Researcher: The target is the phosphocarrier protein HPr from Bacillota: MLSKKITIINESGLHARPAAILAQAAMKCDSEITIVTPEKTINPKSILGIMAAAIKKGTEIELQCEGTTEKEDLEKLAQLIESGLGE

The starting minibinder is: NKLSRRERKSMLRSVFRLFGMPPSEEMIEETAEALAEFSARSLRKQYLAIRRAAAAAKRGEDYDEAMRRAEREVEREFAAQQ

In silico complex, binder last:
């Protein structure tokens, strides 16, 4: 398992379109993926799960990837989140 | 194969209610549009898992454990439907 801590920069958090972009990218990954927040853990392949977590701007999350492609998946997803998920 | 706009909004209001999140019409509209990209099957699986996990958490179970269990159960149930 590899992990990285990332601070959410989206002005309205992981809402609507950013959540969809993240979920679609996560669905393309072969790793088991977990996002850990101070409140709960999230399966990022679930857009409803991301929305239900109400992750706001400034939240520090821990992105975790486990599997044969964990390094590539972590790097791709981390870069996508850090770039603002289309915002 | 897709949920209607009305169905997506209804599902979102239910999720917001489960977690005590005050809905705004703007947030509902924006989110419903984002959900249009997902299949009805995918959204129904996610919703059912969240609903079960929320109910278990209200009975005192840890939400993260309940959610992992619910996801496995729902995946199994939907696979049986072919």
């Amino acid at each position: 398992m590899l992990s990285k801590k990332i601070t959410i920069i989206n002005e309205s958090g992981l809402h609507a379109r950013p959540a969809a972009i993240l979920a679609q990218a996560a669905m393309k990954c072969d790793s088991e993926i977990t996002i850990v927040t101070p409140e709960k853990t999230i399966n990022p392949k679930s857009i409803l799960g991301i929305m239900a977590a109400a992750i706001k701007k400034g939240t520090e999350i821990e992105l975790q990837c486990e599997g044969t492609t964990e390094k590539e998946d972590l790097e791709k997803l981390a870069q996508l989140i850090e770039s603002g998920l289309g915002e | 194969n897709k949920l209607s706009r009305r169905e997506r909004k209804s599902m979102l209001r239910s999720v917001f209610r489960l977690f005590g999140m005050p809905p705004s019409e703007e947030m509902i509209e924006e989110t419903a549009e984002a959900l249009a990209e997902f299949s009805a099957r995918s959204l129904r699986k996610q919703y059912l898992a969240i609903r079960r996990a929320a109910a278990a958490a209200k009975r005192g179970e840890d939400y993260d454990e309940a959610m992992r269990r619910a996801e496995r159960e729902v995946e199994r149930e939907f696979a049986a439907q072919q």

Modeller: Every structure and outcome here is a computed prediction rather than a measurement, and real binding may differ.

Researcher: Would a binder carrying Phe38→Tyr outcompete the starting design?

Modeller: No, it is predicted to lose heavily. Phe38, in a binder loop, rests against the target's Ala20, Ala23, Gln24, Met27 and Ile47, whereas tyrosine keeps only Ile47. The binder's Ala34 and Glu71 also lose their contacts. The added hydroxyl probably fits poorly in this largely nonpolar patch.

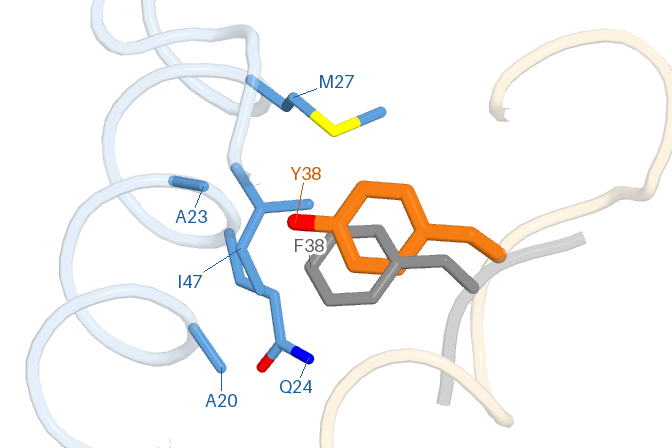
Phe38→Tyr beside target Ala20, Ala23, Gln24, Met27 and Ile47, with the old side chain gray, the new one orange and target residues blue. In every panel, a dashed line is a polar contact in that particular model; the text counts only contacts that most of the models share.

Researcher: Would Met27→Lys, in the binder's second helix, be worth keeping?

Modeller: Yes, predicted binding improves, and this variant becomes the incumbent. Neither methionine nor lysine touches the target steadily, so the contacts do not explain the gain.

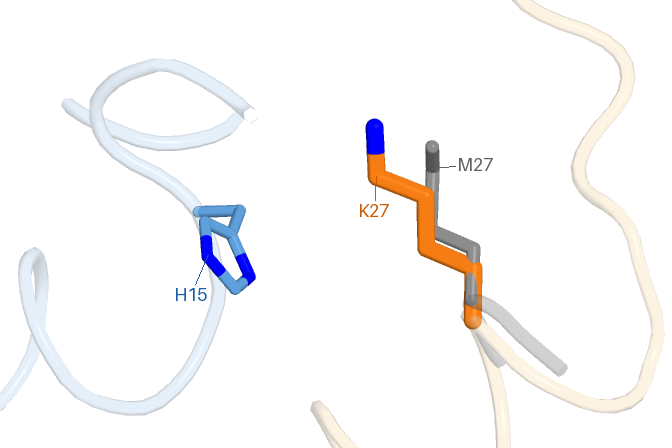
Met27→Lys in the binder, with target His15.

Researcher: Is binding worse or better with Ala34→Trp in that same helix?

Modeller: Worse, in the prediction. Alanine sits against the target's Ala16, and tryptophan extends that contact to Arg17 and Ala20. Touching more does not help here, perhaps because the bulky ring crowds a close approach between the proteins.

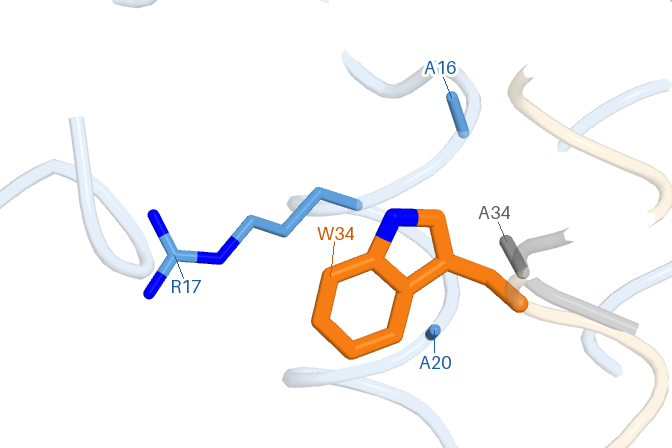
Ala34→Trp with target Ala16, Arg17 and Ala20.

Researcher: Would a variant with Met11→Phe, Leu35→Tyr and Glu37→Pro beat the incumbent?

Modeller: No, it is expected to fall far behind, with no reliable placement on the target. In the incumbent, Met11 in the first helix touches target Leu48, Leu35 in the second meets Ile47 and Leu48, and the loop residue Glu37 hydrogen-bonds to Gln24. Larger rings could disturb that packing, and proline cannot make the side-chain bond, but the effects cannot be separated.

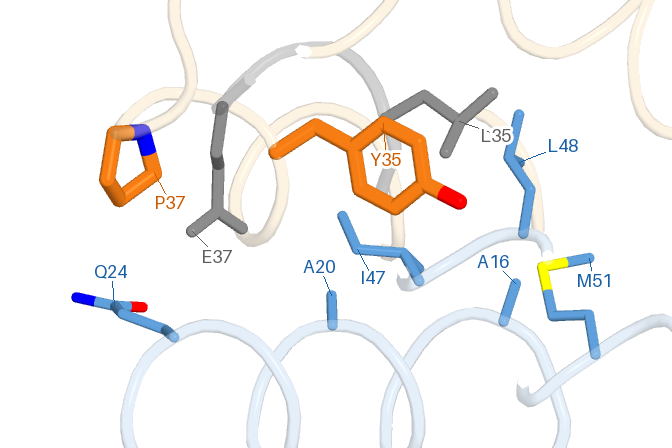
Leu35→Tyr and Glu37→Pro with target Ala16, Ala20, Gln24, Ile47, Leu48 and Met51.

Researcher: Are Leu35→Gln, Phe38→Met and Asp64→Leu worth adopting together?

Modeller: No, predicted binding declines sharply, and the binder's position becomes uncertain. The set makes a nonpolar contact polar at 35 and removes the ring at 38. It also replaces Asp64, in the fourth helix, which lies against target Lys40 and Thr41 and hydrogen-bonds to the latter. Leucine's side chain cannot form such bonds, though any of the three could be responsible.

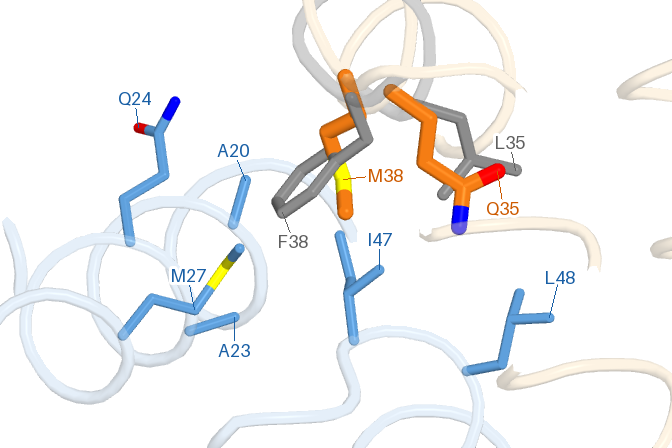
Phe38→Met and Leu35→Gln, overlaid on the earlier design's pose, with target Ala20, Ala23, Gln24, Met27, Ile47 and Leu48.

Researcher: Do Phe19→Trp, Glu37→Arg and Asp64→Asn make binding worse or better?

Modeller: Much worse, as modelled. Tryptophan, in the first helix, still touches target Ala52. Arginine contacts Gln24 without glutamate's hydrogen bond. Asparagine stays against Lys40 and Thr41 and keeps the bond to Thr41's backbone, but loses the one to its side chain. The missing bonds may matter, although this trial isolates neither.

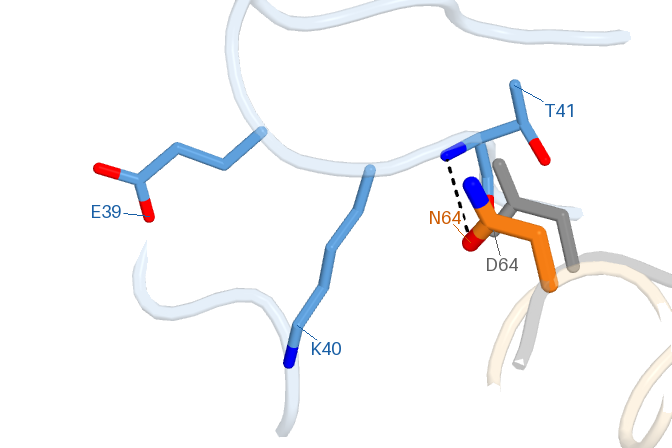
Asp64→Asn with target Glu39, Lys40 and Thr41.

Researcher: Would the Met21→Phe variant outcompete the incumbent?

Modeller: No, plausibly it would lose. In the incumbent, this loop methionine only grazes target Met51 and Ala52, while phenylalanine settles against Ala54. A rigid ring may suit this spot less well than a flexible chain, but the contacts give no clear reason.

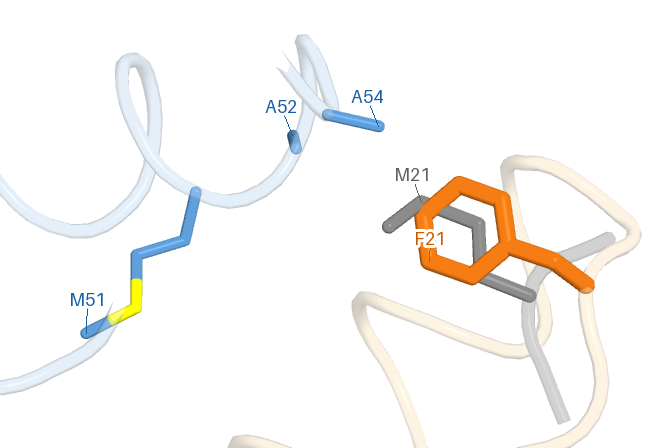
Met21→Phe with target Met51, Ala52 and Ala54.

Researcher: Would Phe38→His be worth keeping?

Modeller: No, expected binding drops steeply, and no dependable binding arrangement emerges. Histidine is aromatic but smaller and more polar, so it probably cannot replace phenylalanine against the target's alanines, Met27 and Ile47.

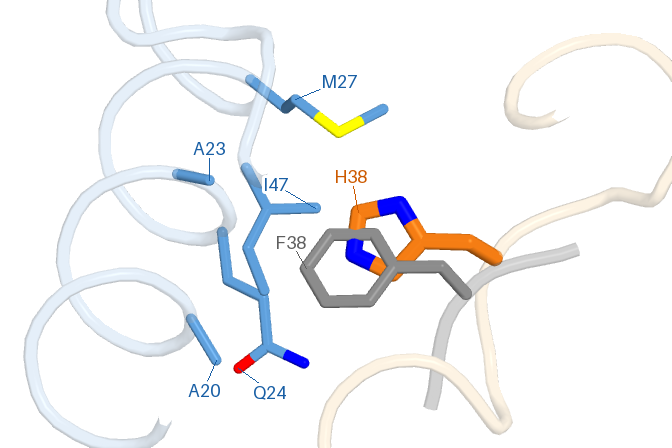
Phe38→His with target Ala20, Ala23, Gln24, Met27 and Ile47.

Researcher: Is binding worse or better with Pro22→Phe, Glu30→Asp and Gln46→Gly?

Modeller: It is predicted to be far worse, with the docking unresolved. Pro22, in a loop, has no steady target contact, and Glu30, in the second helix, touches target Ala16. Gln46, in the third, lies against target Ser46 and Leu48 and hydrogen-bonds to Ser46 and the backbone of Ile47 and Leu48. Glycine removes that whole side chain, making it a likely but unproven cause.

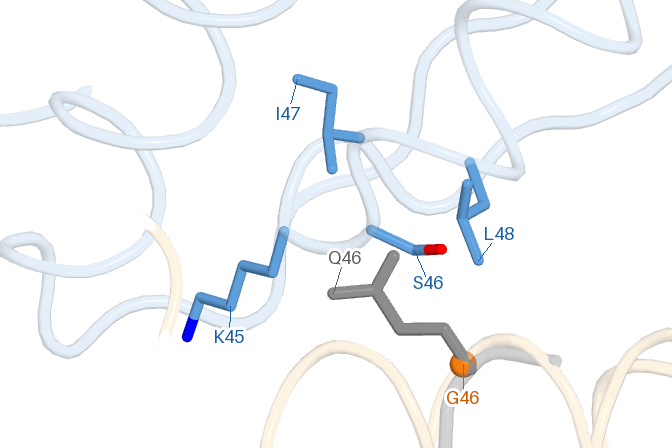
Gln46→Gly in the binder, with target Lys45, Ser46, Ile47 and Leu48.

Researcher: Would Ala34→Gly, Leu35→Ile and Phe38→Asn together beat the incumbent?

Modeller: No, the prediction puts them far behind and finds no convincing fit. Glycine removes the methyl group facing target Ala16, isoleucine changes the shape presented to Ile47 and Leu48, and asparagine replaces the ring with a small polar group. Each could plausibly weaken the packing.

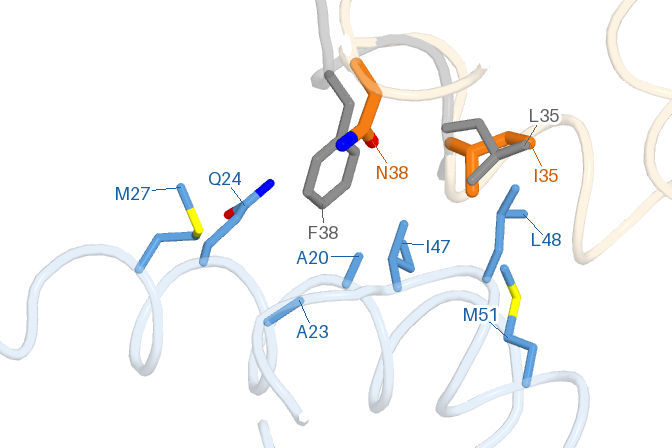
Phe38→Asn and Leu35→Ile with target Ala20, Ala23, Gln24, Met27, Ile47, Leu48 and Met51.

Researcher: Are Glu29→Asp, Arg52→Lys and Ala54→Lys worth adopting?

Modeller: Yes, computed binding improves, and all three join Lys27 in the new incumbent. Binder position 29 is in the second helix, and 52 and 54 are in the third. None contacts the target steadily before or after, so the gain is unexplained and belongs to the set as a whole.

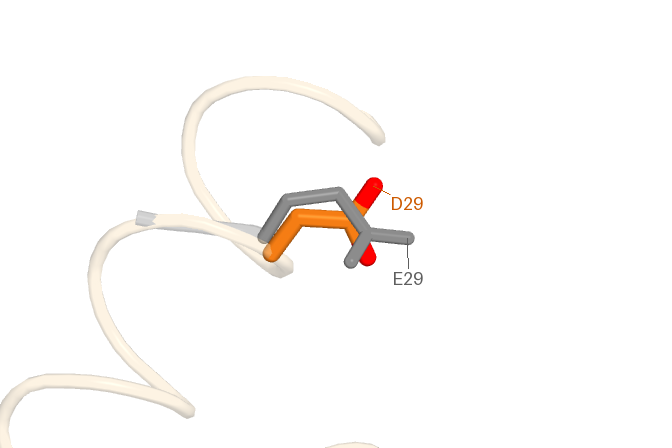
Glu29→Asp, with no target residue near enough to be drawn.

Researcher: Does Phe38→Arg make binding worse or better?

Modeller: Far worse, by prediction. Arginine only brushes the five target residues that phenylalanine lies against. The binder's Thr31 gains contact with target Ala16, but its Leu35 leaves Leu48 and its Glu37 loses the bond to Gln24. A flexible, charged side chain seems ill suited to this patch.

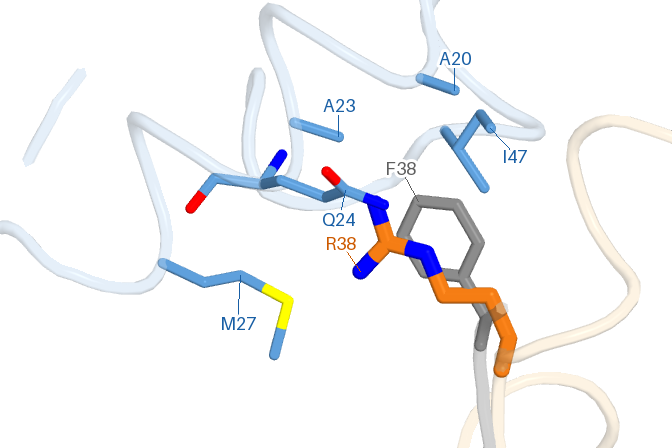
Phe38→Arg with target Ala20, Ala23, Gln24, Met27 and Ile47.

Researcher: Would a variant with Ala34→Asp, Phe38→Tyr and Leu43→Val outcompete the incumbent?

Modeller: No, it is expected to lose badly, and its placement is unreliable. Aspartate puts a charge where alanine meets target Ala16, and valine shortens a third-helix residue that skims Ile47 and Leu48. Tyrosine at 38 is already very costly alone, so this says little about the other two substitutions.

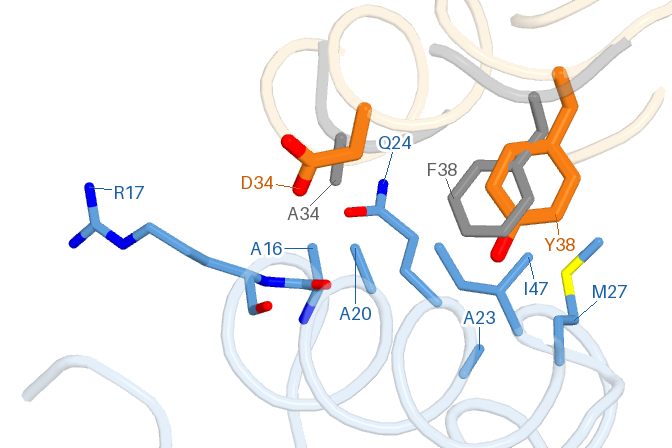
Phe38→Tyr and Ala34→Asp with target Ala16, Arg17, Ala20, Ala23, Gln24, Met27 and Ile47.

Researcher: Would Phe38→Val be worth keeping?

Modeller: No, modelled binding falls sharply, with no clear position on the target. Valine is nonpolar but probably too short to span the patch from target Ala20 to Ile47. Taken with tyrosine, histidine and arginine, this suggests the site needs both size and nonpolar character.

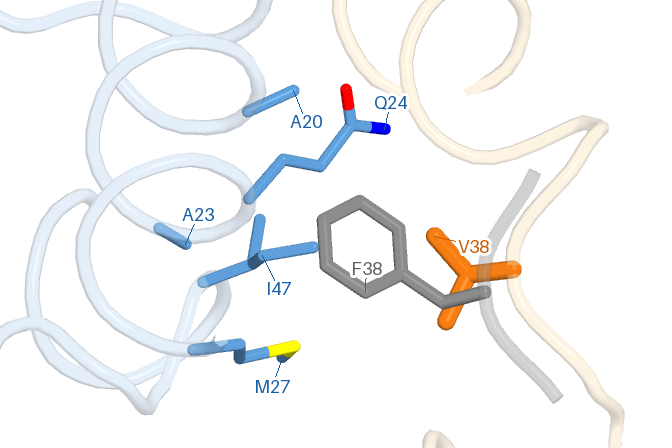
Phe38→Val with target Ala20, Ala23, Gln24, Met27 and Ile47.

Researcher: Is binding worse or better with Ile50→Val, in the third helix?

Modeller: Much worse, the prediction says. Valine still touches target Leu48, but the binder's Met11 and Leu35 both lose it, while its Thr31 picks up Ala16. Removing a single carbon appears to loosen the whole cluster around Leu48.

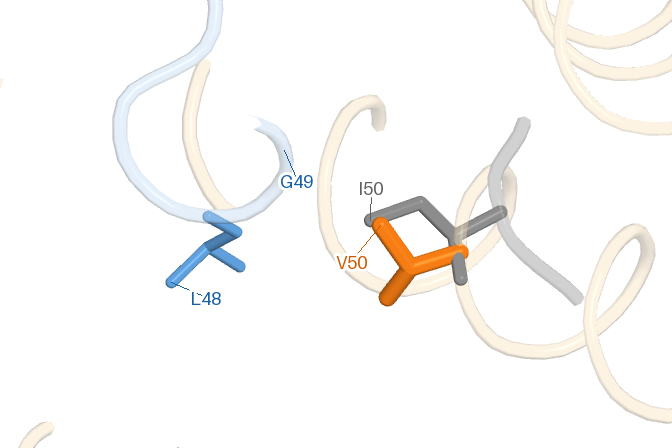
Ile50→Val with target Leu48 and Gly49.

Researcher: Would the Leu43→Glu variant beat the incumbent?

Modeller: No, it is predicted to trail by a wide margin, without a trustworthy pose. Leucine makes only glancing contact with target Ile47 and Leu48. Still, a charge beside those hydrophobic residues could be costly, or leucine may support the binder's own fold.

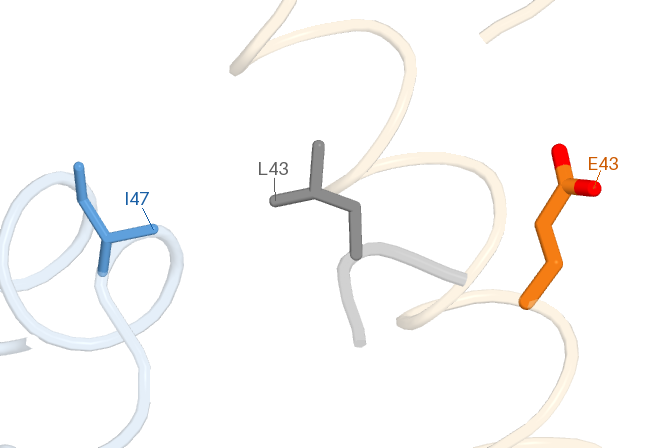
Leu43→Glu, overlaid on the earlier design's pose, with target Ile47.

Researcher: Are Gln46→Val, Asp64→Glu and Arg68→Ala worth adopting?

Modeller: No, expected binding declines greatly, and the complex is poorly defined. Valine cannot make glutamine's hydrogen bonds to target Ser46 and the neighbouring backbone. Glutamate lengthens the side chain that bonds to Thr41, and alanine removes a fourth-helix arginine that just reaches Thr41. Two polar sites change at once, so the blame cannot be assigned.

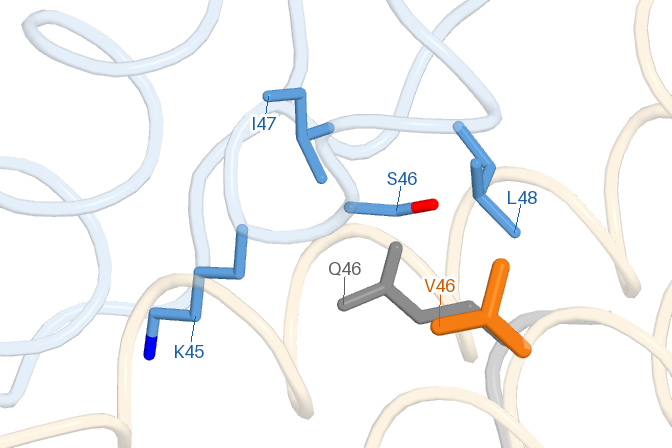
Gln46→Val in the binder, overlaid on the earlier design's pose, with target Lys45, Ser46, Ile47 and Leu48.

Researcher: Do Glu37→Asp, Gln46→Asn and Tyr47→Ile make binding worse or better?

Modeller: Far worse, as computed, and the docking is uncertain. Aspartate and asparagine keep the original chemistry but are one carbon shorter, and may fall short of target Gln24 and Ser46 respectively. Isoleucine replaces a third-helix ring that lightly touches target Leu48. Reach is a plausible explanation, though no substitution is isolated.

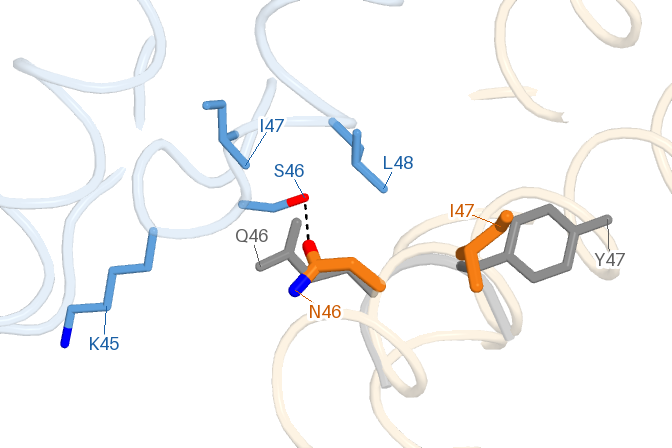
Gln46→Asn and Tyr47→Ile in the binder, with target Lys45, Ser46, Ile47 and Leu48.

Researcher: Would the Thr31→Ser variant outcompete the incumbent?

Modeller: Yes, plausibly it would, and it becomes the incumbent. Serine, in the second helix, keeps threonine's contact with target Met51. The binder's Met21 now rests against Ala52, while its Glu37 loses the hydrogen bond to Gln24. Dropping a methyl group may let the surfaces settle together more comfortably.

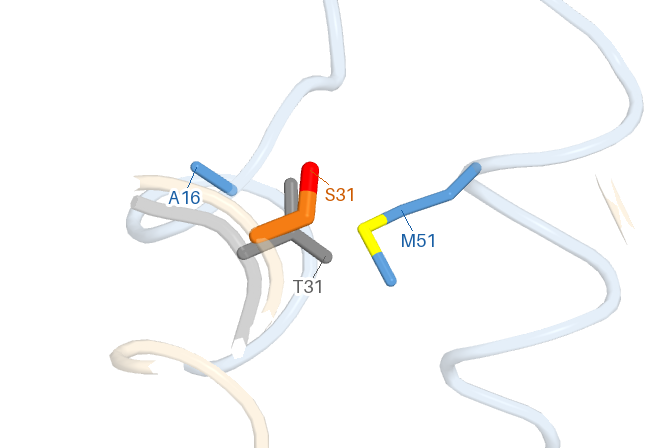
Thr31→Ser with target Ala16 and Met51.

Researcher: Which design is best overall?

Modeller: The one carrying Met27→Lys, Glu29→Asp, Thr31→Ser, Arg52→Lys and Ala54→Lys. It is predicted to bind far better than the start, with a confidently modelled interface: NKLSRRERKSMLRSVFRLFGMPPSEEKIDESAEALAEFSARSLRKQYLAIRKAKAAAKRGEDYDEAMRRAEREVEREFAAQQ

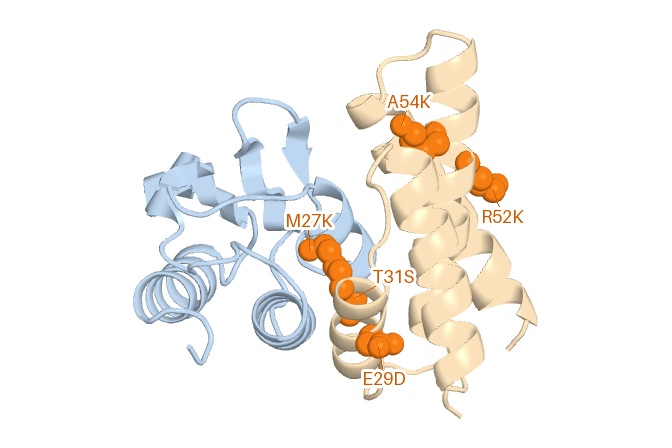
The final complex, with the target pale blue, the binder pale orange and side chains that differ from the start as orange spheres.

Researcher: What does this target want from a binder?

Modeller: The predictions favor closely fitted nonpolar packing. The binder's Phe38 covers target Ala20, Ala23, Gln24, Met27 and Ile47, while its Met11, Leu35 and Ile50 surround Leu48, with Leu43 nearby. Its Phe19 and Met21 meet target Ala52. Small side chains are favored at binder positions 31 and 34, facing target Met51 and Ala16.

The final model also retains hydrogen bonds from binder Gln46 to target Ser46 and the adjacent backbone, from Asp64 to Thr41, and from Glu71 to Asn43. The case for them is less direct, since Gln46 and Asp64 change only alongside other residues and Glu71 never changes. Glu37's bond to target Gln24 appears dispensable.

The predictions argue against polar or smaller replacements at binder position 38, shortening at 50, a negative charge at 43, and bulky rings at 21 or 34. They favor preserving the core and making modest substitutions around it, including at positions with no steady target contact.